User: How does a binder cover a greasy helical surface fringed with arginines, where nonpolar groups need burying and charges need water or a partner? That is the problem at this site on a class I SAM-dependent methyltransferase from Embleya.

The target: MTKSMKPLKADPRLFDAFAGDYDRYAGLCDPLGEWLAGLELTGDRALDAGCGSGRHALALAGSYTEVLAADVSAPLIEVARIRRSHQRIRYEVASLTDVHDGEGFDLVLSMGTLHHLSDLGAALAHLKSLVRPGGEIVLVDNVATVPGATRRQYIAGAARELAHDLRRMRARDAWWLYRFRTGAVWLDHLMSDHYLTRAQYRDRYGEVFPGADFVDLSFATAMRWRRTIGPTAG

The starting minibinder, 81 residues long: DKKEKEFAELFKIFEDILKELEKLLKESSGNNDPDDKKELKKIYKFFKFELVIIKHYFYPYIDDDDDDTFEFDFFFFIRFR

Predicted starting complex, target first:
């Protein structure tokens, strides 16, 4: 009997449990957060579009005076409000395409979210419009390393990461990460998404952000772009 | 065969994990956390068992044979709670 023969019912407790597990996963494995910290970003107003459980929004609150953190997942925002409350952060349950702001932001950040969107071009244009003159946008997303990755390939990747994690953290935590990464919920999530290849990422984002800088980060690609200061329509 | 290549890769990775766990268990005298050593032993037993299962079902087909009757996907759906 295959696991796909039984439909899953929506259950608020299921979302609550997944949000907590996701938050633990994000705390144990955050190479994008390490990369972000190395950029030494600072300013006045920041947007974290797709903030999840708020880990990057909290880090930004250390170097920005205001942070707006938005995510469509009410369970994840609830975790963020409970665990990462900060006087500089406003958490909102909202789609990133519904964020509107007349002042704009010195930083627009989106990490691990945009691959879920049906109209990437419109989302990128919208986020670009939120960047202040002289501000920066930093976008990071997973990219496909091979077309049509299989469950076996994802499990092999999780096992490779386990060997690495056992050298860097407590064995209990490394094991928990392996079980999370090879669990049915997480694997089904990965198998249901469509990721751009690295080349497609550069092409699609480059069309919206001329002169952007691209950085390859293992299974992800990052894009950085700065809006020019002054009245030039860029 | 794409299945054969993926299976051989997974076999090798599991083998490498066992070797790394053996090293960590030998080195654990510098780690004063007995709970960590206990967890390492649990992880070791898990992969040792998985590798035995892989050898049993895959050994006749390691030599690039396309008549493999054992589905590797079936193997991955066996989970301990």
């Amino acid at each position: 009997m295959t696991k796909s023969m039984k439909p899953l019912k929506a259950d608020p407790r299921l979302f609550d449990a997944f949000a907590g597990d996701y938050d633990r996963y994000a705390g144990l494995c955050d190479p994008l957060g390490e990369w972000l910290a190395g950029l030494e970003l600072t300013g006045d107003r920041a947007l974290d579009a797709g903030c999840g459980s708020g880990r990057h929004a909290l880090a930004l609150a250390g170097s920005y005076t205001e942070v707006l953190a938005a995510d469509v997942s009410a369970p994840l925002i609830e975790v963020a409000r409970i665990r990462r409350s900060h006087q500089r952060i406003r958490y909102e349950v909202a789609s990133l395409t519904d964020v509107h702001d007349g002042e704009g932001f010195d930083l627009v950040l989106s990490m691990g979210t945009l691959h879920h969107l049906s109209d990437l071009g419109a989302a990128l244009a919208h986020l670009k419009s939120l960047v202040r003159p002289g501000g920066e946008i930093v976008l990071v997303d997973n990219v496909a390393t091979v077309p049509g990755a299989t469950r076996r390939q994802y499990i092999a990747g999780a096992a490779r990461e386990l060997a690495h994690d056992l050298r860097r953290m407590r064995a209990r935590d490394a094991w928990w990460l392996y079980r999370f990464r090879t669990g049915a919920v997480w694997l089904d999530h990965l198998m249901s998404d469509h990721y751009l290849t690295r080349a497609q990422y550069r092409d699609r984002y480059g069309e919206v952000f001329p002169g952007a800088d691209f950085v390859d980060l293992s299974f992800a690609t990052a894009m950085r772009w700065r809006r020019t200061i002054g009245p030039t329509a860029g | 065969d794409k299945k054969e290549k993926e299976f051989a890769e997974l076999f090798k990775i599991f083998e490498d994990i066992l070797k790394e766990l053996e090293k960590l268990l030998k080195e654990s005298s510098g780690n004063n956390d007995p709970d960590d050593k206990k967890e390492l032993k649990k992880i070791y037993k898990f992969f040792k068992f998985e590798l035995v299962i892989i050898k049993h079902y895959f050994y006749p087909y390691i030599d690039d044979d396309d008549d493999d009757t054992f589905e590797f996907d079936f193997f991955f759906f066996i989970r301990f709670r």

Model: The starting design lays two helices across the target's alanines, leucines and aromatic rings, with acidic side chains meeting the arginines. All structures and outcomes here are computed predictions, untested by experiment. Each variant is compared with the reference, meaning the best design so far.

User: What happens on changing Ile17 to Lys? In the binder's first helix, this isoleucine rests against target Ala159.

Model: The variant is expected to be a weaker binder, and it has no reliable placement on the target. A charge is probably unwelcome against this nonpolar patch.

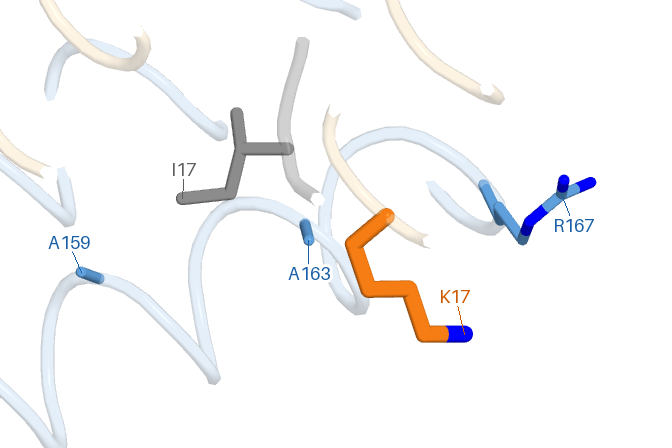
Ile17 to Lys near target Ala159, Ala163 and Arg167, with the old side chain gray, the new one orange and target residues blue. Only one of the repeated predictions is pictured each time, with dashes for its possible hydrogen bonds; the discussion ignores those that don't recur across predictions.

User: And Glu39 to Gln, in the second helix? The glutamate lies against target Ala171 and Arg172.

Model: A stronger binder is expected, and this becomes the reference. The pose shifts, and Gln39 keeps both contacts while adding target Trp175. A neutral amide may sit beside that ring more comfortably than a carboxylate does.

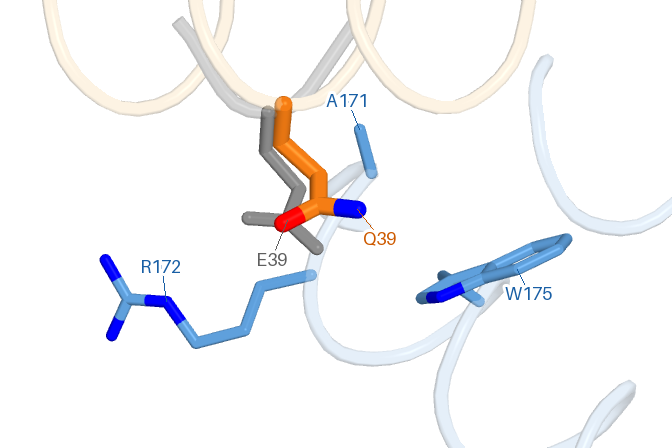
Glu39 to Gln beside target Ala171, Arg172 and Trp175.

User: What about Arg79 to Ala, in the binder's tail loop, where the arginine has no lasting target contact?

Model: This is expected to be a weaker binder. Alanine finds no partner either, but the binder moves and its Lys3 leaves target Arg152. The effect may be indirect.

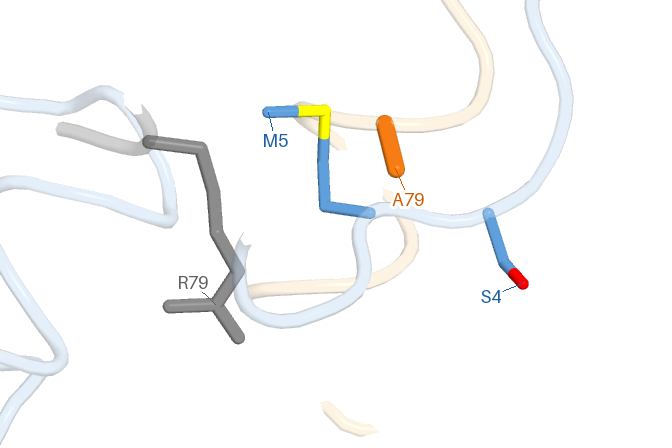
Arg79 to Ala near target Ser4 and Met5, with the old binder overlaid on the new pose.

User: In the second helix, Phe47 nestles against target Leu162, Trp175 and Tyr178. How does Phe47 to Tyr fare?

Model: The prediction is a far weaker binder, with no dependable pose. The added hydroxyl may crowd this hydrophobic spot or be buried without a hydrogen-bond partner.

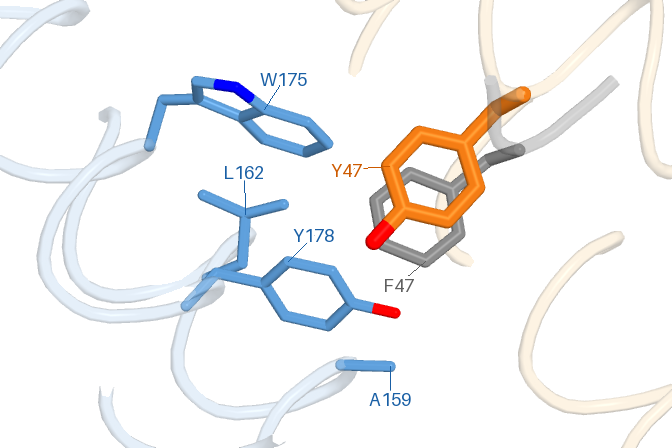
Phe47 to Tyr among target Ala159, Leu162, Trp175 and Tyr178.

User: Suppose Ile17 to Asp, Phe46 to Trp, Phe75 to Met and Phe76 to Ile come together. Ile17 touches target Ala159, Phe46 touches target Trp175 and Tyr178, and the two tail residues have no regular partners in the reference.

Model: That variant is expected to be a much weaker binder, and its placement is uncertain. Aspartate against a nonpolar patch is a plausible cause, but the four changes cannot be separated.

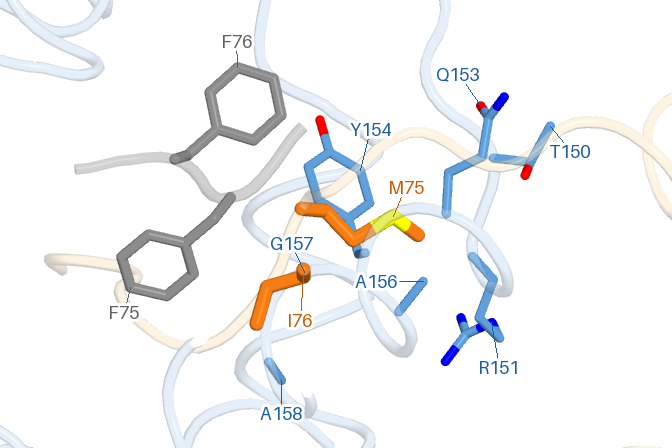
Phe76 to Ile and Phe75 to Met, overlaid on the earlier pose near target residues including Arg151, Gln153 and Tyr154.

User: What of Gln39 to Lys, where glutamine meets target Ala171, Arg172 and Trp175?

Model: A far weaker binder is expected, and no clear pose emerges. Repulsion from target Arg172 is a likely reason. Since glutamine also outdoes glutamate, the position seems to prefer a neutral side chain.

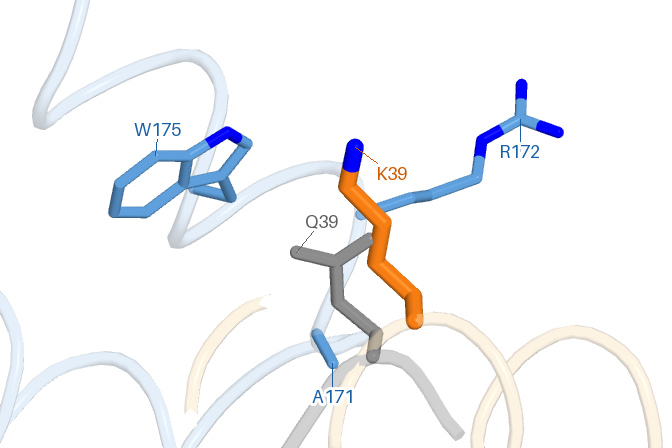
Gln39 to Lys beside target Ala171, Arg172 and Trp175.

User: How about Glu6 to Arg, Glu71 to Met, Phe74 to Tyr and Arg81 to Leu? Glu6, in the first helix, hydrogen-bonds to target Thr150, forms a salt bridge with Arg152 and touches Gln153. The others are loop residues without stable contacts.

Model: Together they are expected to make a weaker binder. Arg6 lies against target Arg152, putting like charges together. The pose shifts, and binder Glu27 gains a salt bridge to target Arg167 while binder Leu10 loses target Ile155. The charge reversal may be the cost, though it is not isolated.

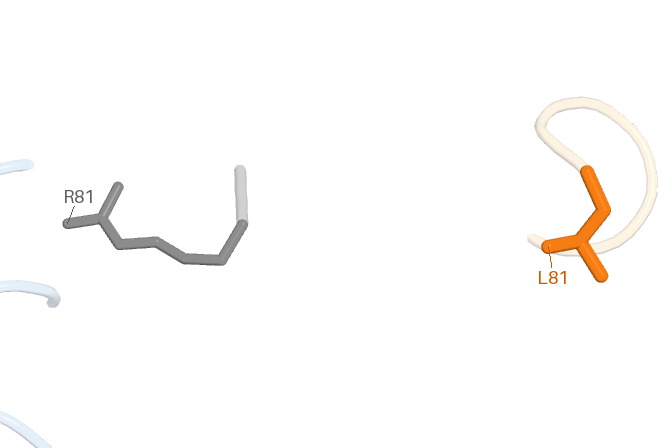
Arg81 to Leu, with the old binder overlaid on the new pose and no target residue close enough to draw.

User: And Asp35 to His, at a second-helix position with no consistent target contact?

Model: It is expected to bind about as well, so the reference stays. His35 only grazes target Arg172. With a shift in pose, binder Glu6 settles against target Arg152 and binder Phe80 against target Ile155, to no evident benefit.

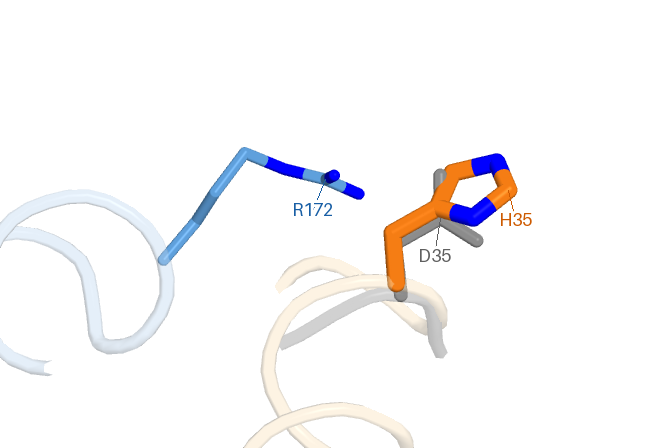
Asp35 to His beside target Arg172.

User: What does Phe76 to Trp do? This tail ring has no fixed partner in the reference.

Model: It is expected to give a much weaker binder. Tryptophan also lacks a lasting contact, and as the pose moves, target Arg152 loses binder Lys3 and leans on binder Glu6. These contacts do not explain so large a loss.

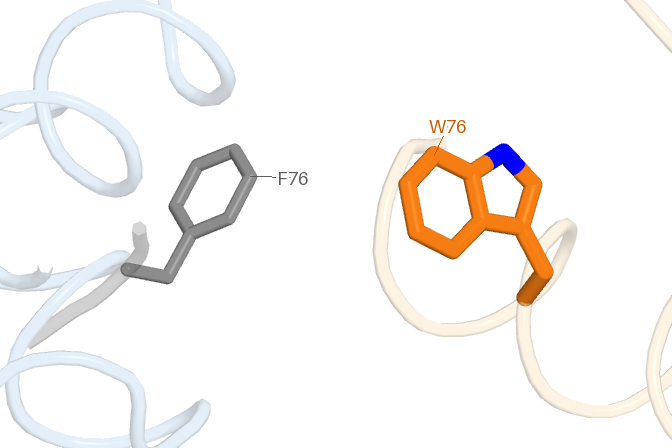
Phe76 to Trp, with the old binder overlaid on the new pose and no target residue in drawing range.

User: Consider Glu6 to Asn, Leu40 to Ile, Arg79 to Leu and Phe80 to His. Glu6 engages target Thr150, Arg152 and Gln153, Leu40 in the second helix touches target Ala171, and the tail pair holds nothing steadily.

Model: The expected result is a far weaker binder that cannot be placed reliably. Asparagine cannot keep the salt bridge, which may contribute, but any of the four changes could matter.

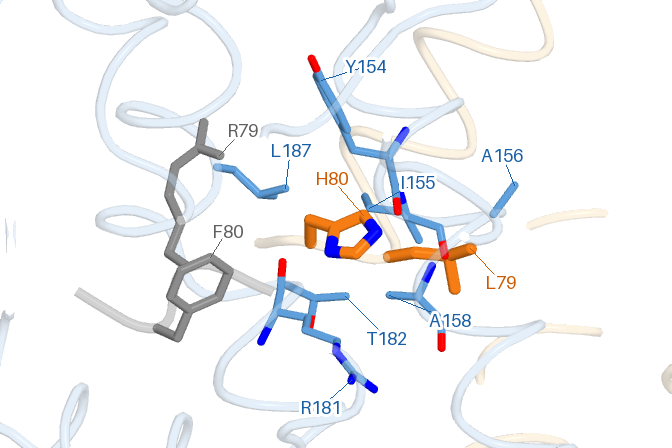
Arg79 to Leu and Phe80 to His, overlaid on the earlier pose near target residues including Tyr154, Ile155 and Arg181.

User: What about Phe47 to Met, replacing the ring that meets target Leu162, Trp175 and Tyr178?

Model: This variant is expected to be a far weaker binder, with no trustworthy pose. Methionine is nonpolar but flexible. Taken with tyrosine, it suggests that the spot favors a flat ring without a polar tip.

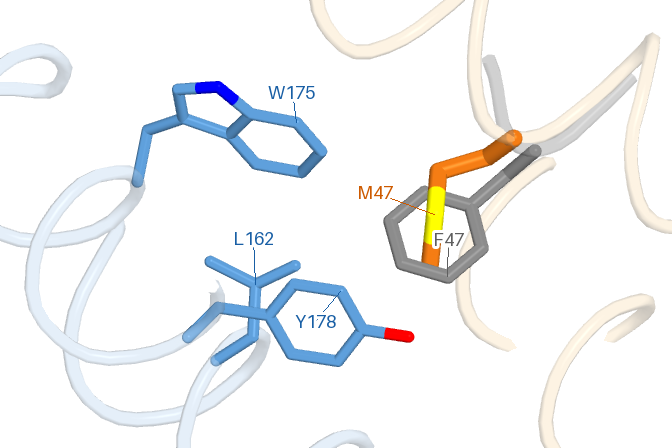
Phe47 to Met among target Leu162, Trp175 and Tyr178.

User: And Phe77 to Tyr, at a tail position lacking a regular contact in the reference?

Model: Predicted binding is essentially unchanged, and the change is not kept. The pose shifts, but tyrosine finds no steady partner, so its hydroxyl probably stays in water.

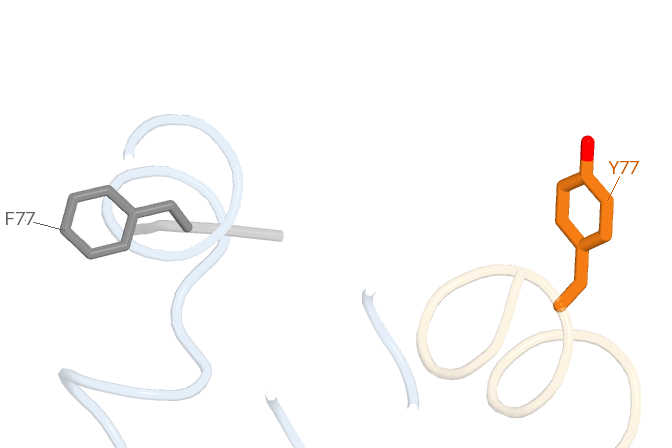
Phe77 to Tyr, with the old binder overlaid on the new pose and no target residue near enough to show.

User: How do Glu6 to Leu, Phe74 to Tyr, Phe77 to Val and Ile78 to Leu fare together? Only Glu6 has firm contacts, with target Thr150, Arg152 and Gln153.

Model: A much weaker binder is expected, and its pose is unresolved. Leucine's side chain can make neither the hydrogen bond nor the salt bridge. Each variant replacing Glu6 loses ground, hinting that it matters, although each also carries other changes.

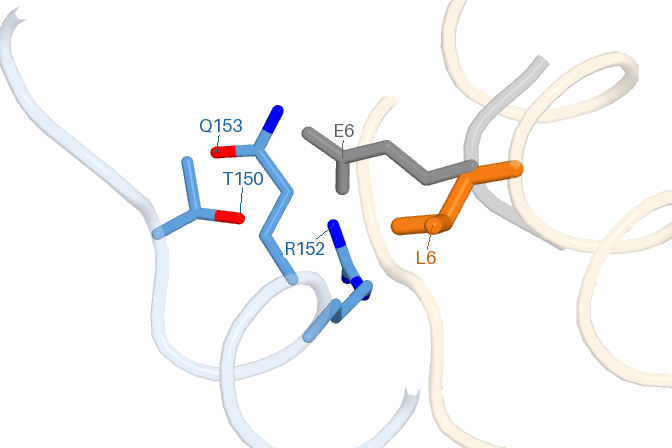
Glu6 to Leu near target Thr150, Arg152 and Gln153.

User: In the second helix, Phe46 lies against target Trp175 and Tyr178. What follows from Phe46 to Leu?

Model: The design is expected to be a far weaker binder. Leu46 keeps target Trp175 but loses Tyr178. The binder shifts, gaining some nonpolar contacts elsewhere but breaking the salt bridge from its Glu9 to target Arg160. Phenylalanine's broad face probably spans the two aromatics in a way leucine cannot.

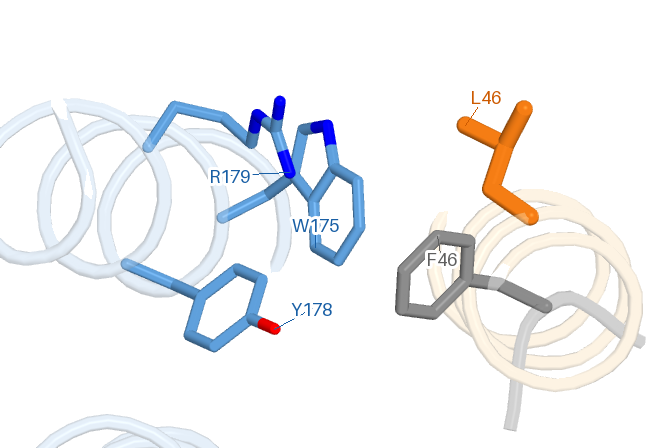
Phe46 to Leu beside target Trp175, Tyr178 and Arg179.

User: What about Phe76 to Glu, putting a charge in place of that unpartnered tail ring?

Model: A weaker binder is predicted. Glu76 just brushes target Thr145 and Phe219, while binder Lys3 and Glu20 lose their packing against target Arg152 and Arg167, respectively. As tryptophan also does poorly, phenylalanine may help set the pose indirectly.

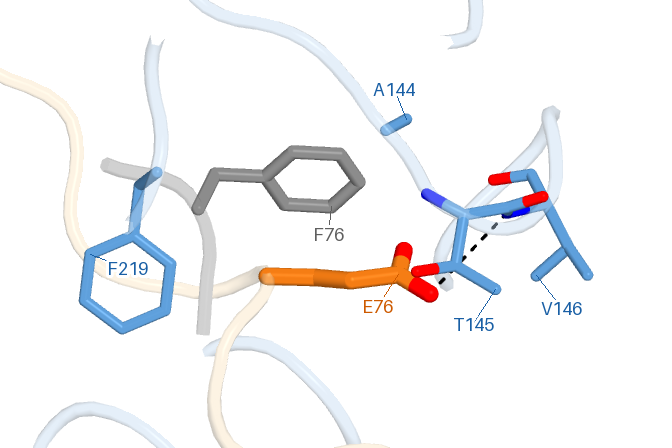
Phe76 to Glu near target Ala144, Thr145, Val146 and Phe219, with the old binder overlaid on the new pose.

User: And Phe7 to Arg? This first-helix ring leans on target Arg152.

Model: That is expected to be a weaker binder. Arg7 hardly reaches target Arg152, which loses its salt bridge with binder Glu6, although binder Glu27 gains one with target Arg167. Like charges probably push this end of the helix away.

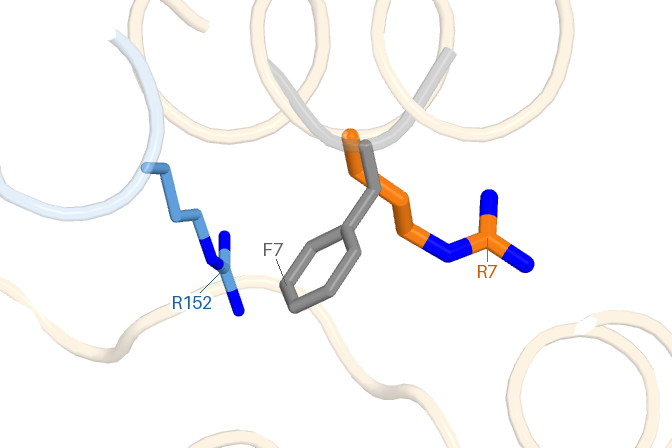
Phe7 to Arg beside target Arg152.

User: How does Ile17 to Val do, at the contact with target Ala159?

Model: It is expected to be a stronger binder and becomes the reference, keeping Gln39. Val17 still touches target Ala159. In the adjusted pose, binder Phe14 gains target Ile155, while binder Phe47 loses target Trp175. A smaller side chain that remains nonpolar may let the helix settle more snugly.

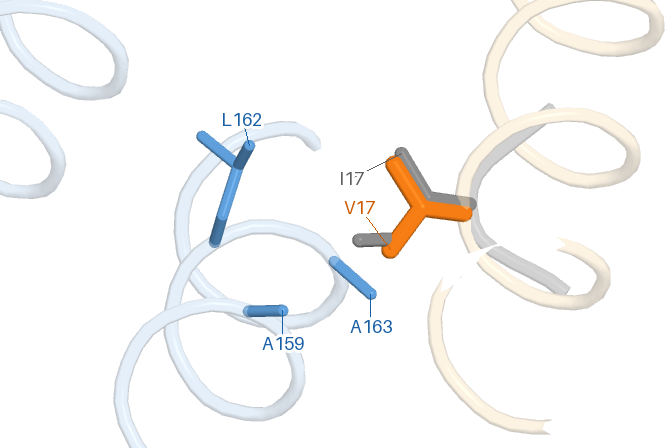
Ile17 to Val near target Ala159, Leu162 and Ala163.

User: What about Phe7 to Glu, Lys23 to Asp, Asp36 to Gln and Gln39 to Thr? Phe7 rests on target Arg152, and Lys23 in the same helix skims target Arg167. Asp36 hydrogen-bonds to the backbone of target Ala171, and Gln39 touches target Ala171, Arg172 and Trp175.

Model: A stronger binder is expected, and all four changes are carried forward. Glu7 forms a salt bridge with target Arg152 as binder Glu6 gives up its own. Asp23 has no steady partner, Gln36 keeps the hydrogen bond and also rests against target Ala171, and Thr39 touches only that alanine. The pose shifts, bringing binder Phe74 onto target Arg160 and binder Phe77 onto target Gln153 and Gly157. The new charge pairing and tail contacts may both help, but no single change can take the credit.

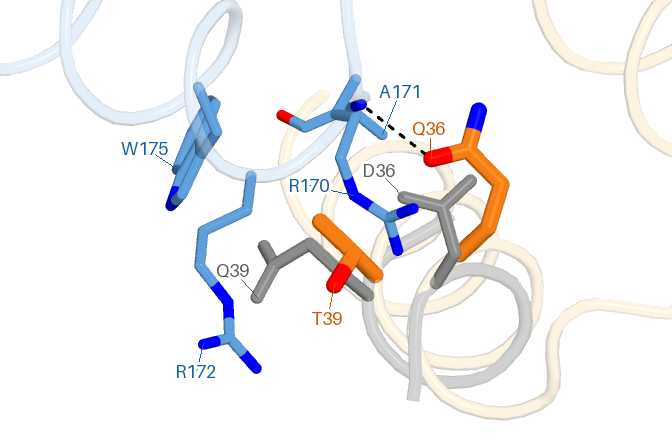
Gln39 to Thr and Asp36 to Gln near target Arg170, Ala171, Arg172 and Trp175.

User: Which design is best overall?

Model: That variant, which differs from the start by Phe7 to Glu, Ile17 to Val, Lys23 to Asp, Asp36 to Gln and Glu39 to Thr. It is expected to be a far stronger binder than the starting design, and its interface is predicted with confidence.

Its sequence: DKKEKEEAELFKIFEDVLKELEDLLKESSGNNDPDQKKTLKKIYKFFKFELVIIKHYFYPYIDDDDDDTFEFDFFFFIRFR

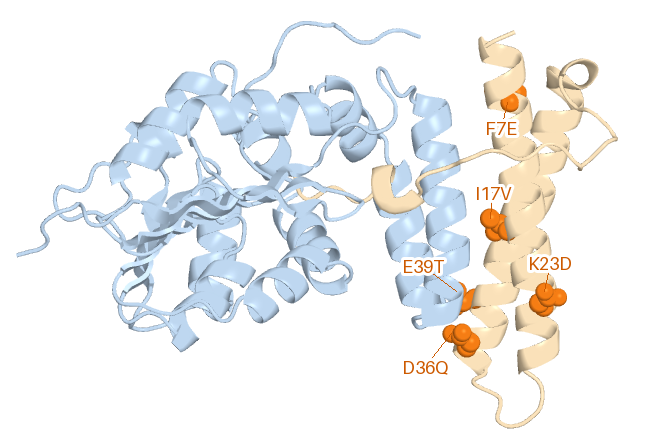
The whole final complex, with the target pale blue, the binder pale orange and side chains that differ from the start as orange spheres.

User: So what does this target want from a binder?

Model: The predictions favor a nonpolar core. Binder Leu10, Ile13, Phe14 and a compact Val17 cover the target helix around Ile155, Ala156 and Ala159, while binder Phe46 and Phe47 present plain aromatic rings to the patch formed by target Leu162, Trp175 and Tyr178.

At the rim, they favor acids, with binder Glu7, Glu20 and Asp33 facing target Arg152, Arg167 and Arg170, and binder Glu6 hydrogen-bonding to target Thr150. Neutral polar side chains fit at binder positions 36 and 39. The tail's Phe76 and Arg79 are worth keeping: although they seem idle in earlier poses, the best design puts Phe76 against target Val146 and Tyr154, and Arg79 against target Trp186 and Tyr195.

The predictions disfavor charge at binder position 17, positive side chains facing target Arg152 or Arg172, aliphatic replacements for binder Phe46 or Phe47, and a hydroxyl on the latter ring.